# Mutating a nanobody against cyanobacterial sulfiredoxin

The starting design was a 120-residue nanobody, modeled with all three CDR loops against sulfiredoxin from Cyanobacteriota. Structures and binding outcomes here were all computed, and nothing was measured.

Target sequence: MHEAVLPLAAIRRPLQRALDEAKLAALMASIAAEGQREPIDVLEVDGQFWGFNGCHRVTAHERLGLTSIRARVRRANRAVLRMHLR

Starting nanobody, numbered sequentially along the chain: QVQLQESGGGLVQAGGSLRLSCAASGSLNSNYAIGWYRQAPGKQRELLASITMKGVTKYADSVKDRFTISRDNAKNTVYLQINSLKPEDTAVYYCNSRNLLLPRGVDEYWGQGTQVTVSS

In CDR1, S30 and N31 hydrogen-bonded to the target's T67–S68 stretch. In CDR2, T52, K54 and V56 gathered around target L64 and G65. CDR3 spanned a wider area: R98 and R104 bonded to the backbone of a target helix at A32–A33, L100 met Q36 and L66, and L101 lay across strand residues V5, S68 and R70.

Each candidate carried one nanobody mutation and was compared with the reference, meaning the best design up to that point.

## K54M

With K54M, the nanobody's predicted hold on the target loosened. Methionine rested against target G65 just as lysine had. Elsewhere, R104 gained a backbone hydrogen bond with target E34, while N31 lost its bond to target T67. The local contacts offered no clear explanation.

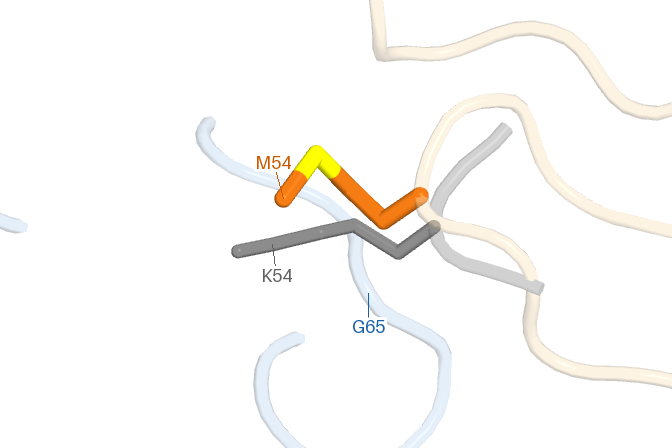
K54M beside target G65, with the old side chain gray, the new one orange and the target blue. The close-ups each come from a single predicted structure, whose polar contacts are dashed; a bond that most other predictions lack is treated as absent in the text.

## L101F

Introduced into the reference, L101F produced a large loss in predicted binding. The CDR3 leucine had lain against target V5, S68 and R70, with its backbone bonded to R70. Phenylalanine left the complex without a reliable placement, perhaps because a rigid ring fitted this strand surface poorly.

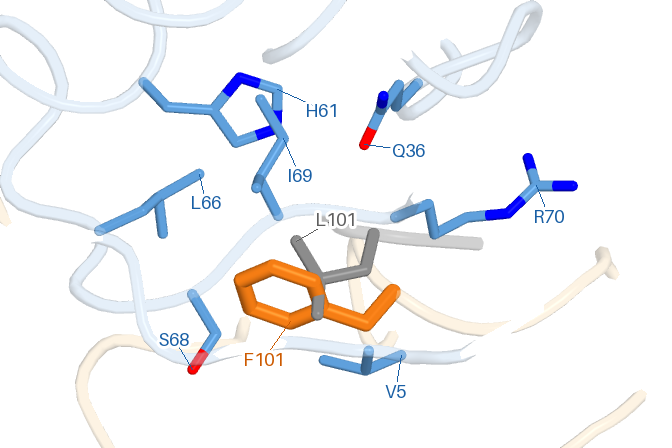
L101F with nearby target residues, including V5, S68 and R70.

## R98I

The nanobody with R98I was a stronger predicted hit than the reference. Arginine had hydrogen-bonded to the backbone of target A32 and A33, whereas isoleucine only grazed I31–G35. However, L100 now nestled against target I31 and A32, and L102 formed a backbone bond with Q36, although S30 and N31 lost contacts with T67. Removing the long, charged side chain may have let CDR3 settle closer. R98I was carried forward.

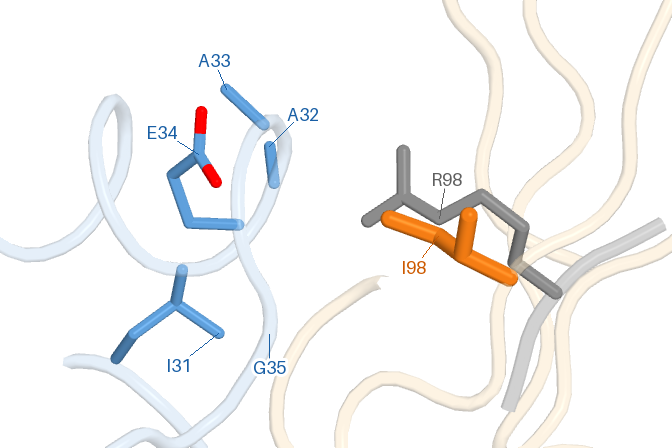
R98I alongside the target segment from I31 to G35.

## I34T

When I34T was modeled, the complex was stabilized. Neither residue at this CDR1 position touched the target consistently, so contacts did not explain the gain. An indirect effect on loop shape was possible. I34T joined R98I in the reference.

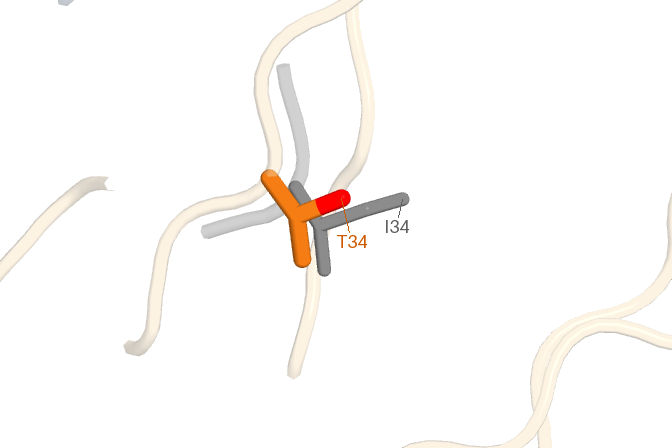
I34T in the nanobody, with no target residue close enough to draw.

## L100N

Versus the reference, L100N was predicted to be a much weaker binder. Leucine had sat among target I31, A32 and L66 while pairing its backbone with Q36. With asparagine, no dependable binding arrangement emerged. A polar amide probably suited these nonpolar neighbors badly, since burying it would cost hydrogen bonds to water.

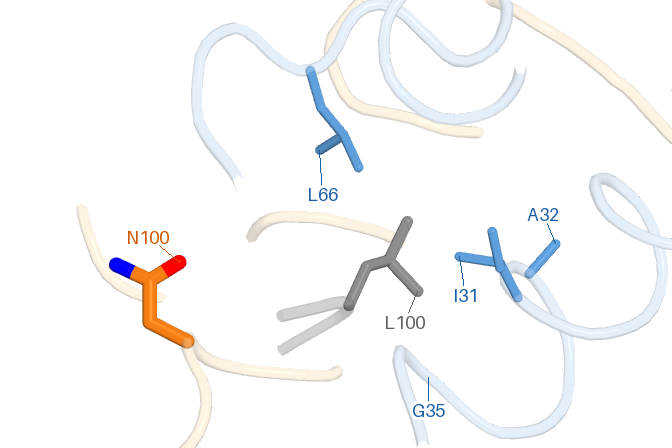
L100N laid onto the earlier design's pose, near target I31, A32, G35 and L66.

## S30N

With S30N, the predicted hold was essentially unchanged. By this stage, the CDR1 serine only brushed target L66 and T67, and asparagine brushed just L66. The position apparently contributed little, and serine stayed.

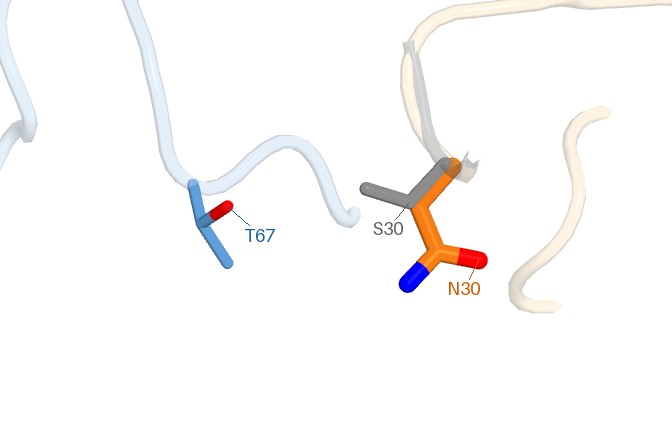
S30N next to target T67.

## L100Y

L100Y produced a large loss in computed binding. Tyrosine kept leucine's contacts with target I31, A32, L66 and Q36, and also reached L64. S30 regained a hydrogen bond to target T67, but L102 lost its backbone bond with Q36. The larger ring may have pushed CDR3 out of position even while touching more of the target.

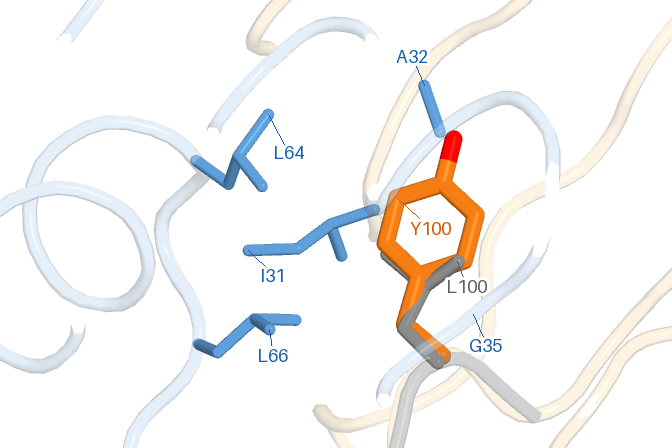
L100Y among target I31, A32, G35, L64 and L66.

## T52S

The T52S candidate was a far weaker predicted hit than the reference. Both residues hydrogen-bonded to the backbone of target L64, but only threonine also made nonpolar contact with it. Serine lacks threonine's methyl group, which suggested that this CDR2 position needed the methyl as well as the hydroxyl.

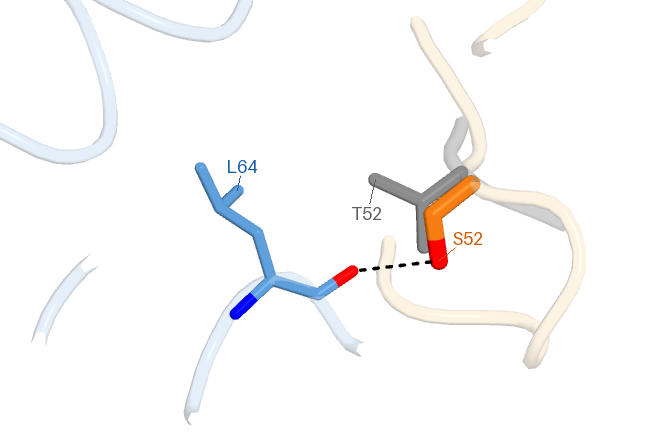
T52S beside target L64.

## P103Q

When P103Q was modeled, the complex was strongly destabilized. Proline and glutamine both merely skimmed target E34, Q36, R37 and R70, so the contacts did not account for it. Proline restricts backbone motion and may have held CDR3 in shape for its neighbors' hydrogen bonds.

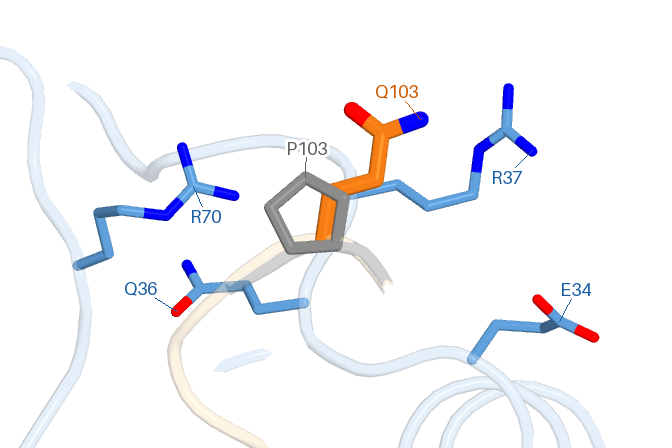
P103Q near target E34, Q36, R37 and R70.

## V56K

Against the reference, V56K was expected to bind much more weakly. Lysine still touched target L64, as valine had, but nearby T52 lost its nonpolar contact with that residue. A long, charged side chain probably disturbed the compact fit of CDR2 around the leucine.

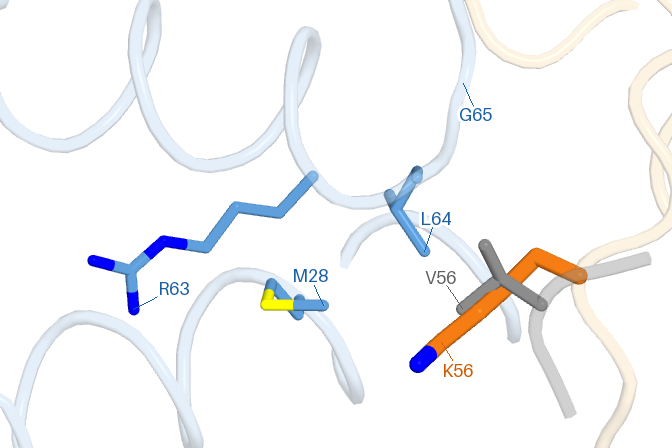
V56K with target M28, R63, L64 and G65.

## L101E

With L101E, the predicted hold loosened sharply. Glutamate gave up leucine's contact with target V5 and the backbone bond to R70, instead touching L66 and S68 and bonding to the backbone of T67 and S68. CDR2 also shifted: T52 and K54 left target L64 and G65, while S50 and T52 met the helix at A32–A33. The carboxylate seemingly favored polar partners at the expense of the original fit.

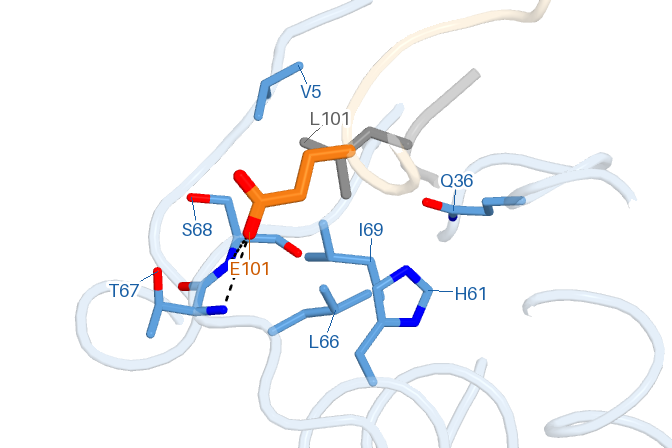
L101E with surrounding target residues, including V5, L66, T67 and S68.

## R104Y

Introducing R104Y produced a large loss in predicted binding. In the reference, this CDR3 arginine formed a salt bridge with target E34 and a hydrogen bond to the backbone of A33. Tyrosine lost both, though it still lay against E34 and kept the backbone pairing with it. A neutral ring apparently could not replace the charged group.

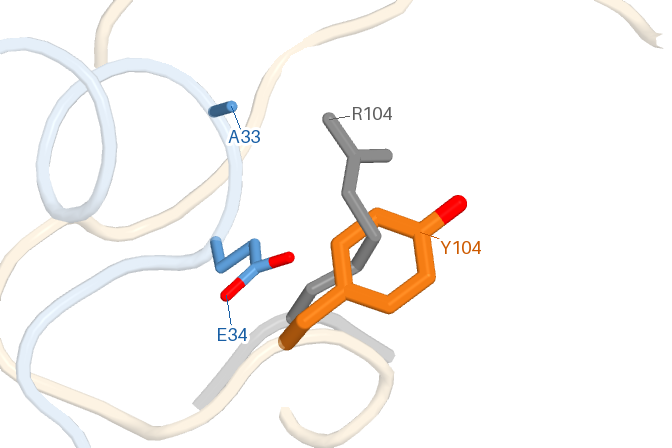
R104Y beside target A33 and E34.

## R104M

The nanobody with R104M was a much weaker predicted hit. Methionine preserved the close contact and backbone bond with target E34, but neither the salt bridge nor the bond to A33. Since it resembles arginine's flexible stem, the result pointed to the missing guanidinium tip.

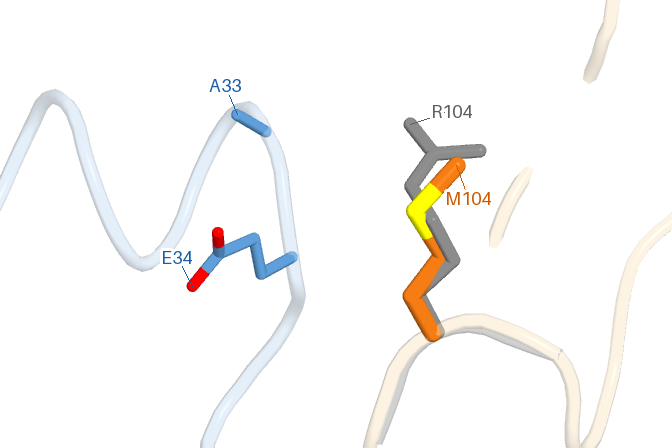
R104M next to target A33 and E34.

## R104V

When R104V was modeled, the complex was destabilized, though less severely than with tyrosine or methionine. Valine kept the same contacts with target E34 as they had, and lost the same polar interactions. The contacts did not reveal why its penalty was smaller.

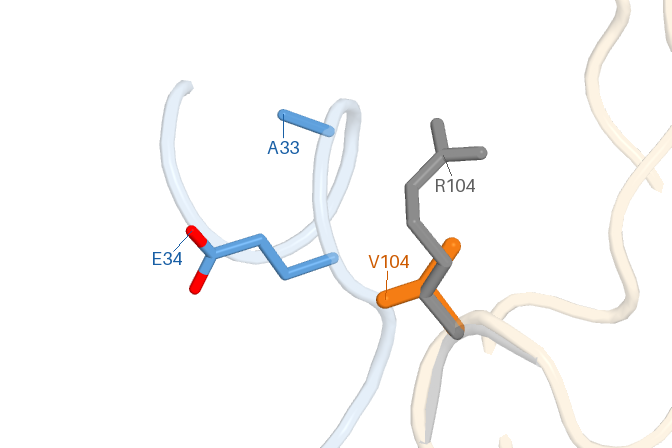
R104V near target A33 and E34.

## K58I

Versus the reference, K58I was predicted to be the stronger binder. The CDR2 lysine had touched only target A29, whereas isoleucine covered M28, A29 and A32. Framework residue L47 also gained contact with target A33. A branched hydrocarbon probably matched this nonpolar helix face better than a charged side chain. K58I was carried forward.

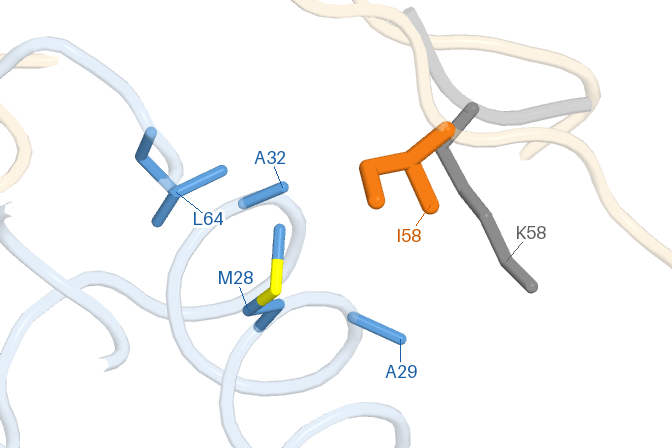
K58I with target M28, A29, A32 and L64.

## K54M on the updated reference

With K54M now added to R98I, I34T and K58I, the predicted hold was about the same. Both side chains again rested on target G65. The earlier penalty therefore seemed to depend on the surrounding design, and lysine was retained.

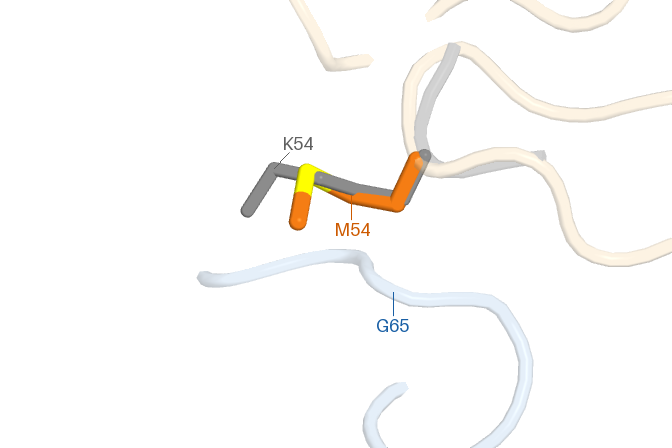
K54M in the updated reference, beside target G65.

## L100V

Introduced into the reference, L100V produced a loss in predicted binding. Valine kept target I31, L66 and the backbone bond with Q36, but no longer reached A32. I58 also lost target A32 and L102 lost its bond with Q36, although I98 gained contact with E34. Valine was probably too short to fill the site.

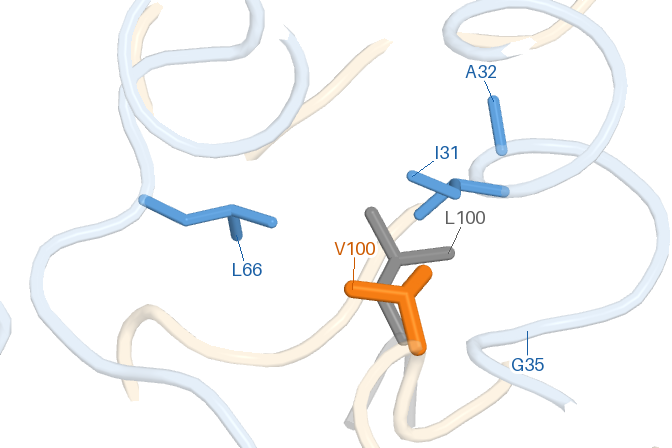
L100V among target I31, A32, G35 and L66.

## The final design and what the target favored

The best design combined I34T, K58I and R98I. Its predicted binding was far better than the start's, and its interface was modeled with confidence.

Final sequence: QVQLQESGGGLVQAGGSLRLSCAASGSLNSNYATGWYRQAPGKQRELLASITMKGVTIYADSVKDRFTISRDNAKNTVYLQINSLKPEDTAVYYCNSINLLLPRGVDEYWGQGTQVTVSS

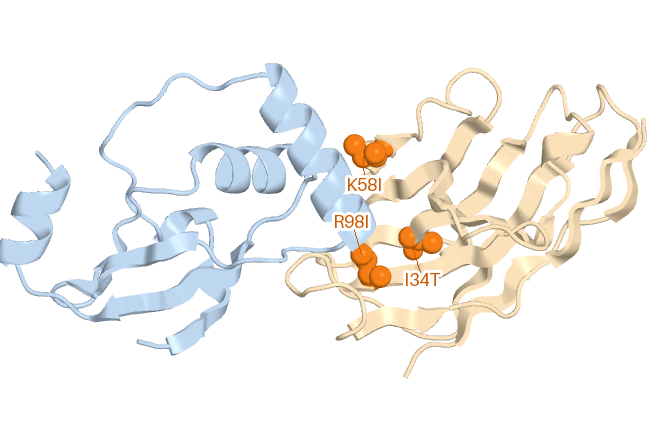
The whole final complex, with the target pale blue, the nanobody pale orange and the side chains that differ from the start as orange spheres.

The predictions favored well-fitted aliphatic side chains on the target's nonpolar patches. Leucine suited nanobody position 100, against target I31, A32 and L66, better than polar, aromatic or shorter replacements. At 101, leucine outperformed both a ring and an acid on the strands. Isoleucine at 58 covered the M28–A32 helix face, with L47 alongside, while T52 and V56 enclosed target L64.

The favored polar contacts were largely with the target's backbone: T52 to L64, L100 and L102 to Q36, and R104 to A33 and E34. Arginine beat every neutral replacement tried at 104, although its salt bridge was not among the final model's contacts. The models also preferred proline at 103, isoleucine at 98 and threonine at 34, despite little or no direct contact, while positions 30 and 54 appeared less demanding.

Overall, the predictions argued against charge at 56, 58, 98 or 101, aromatic bulk at 100 or 101, trimming T52 or L100, and giving up P103 or R104.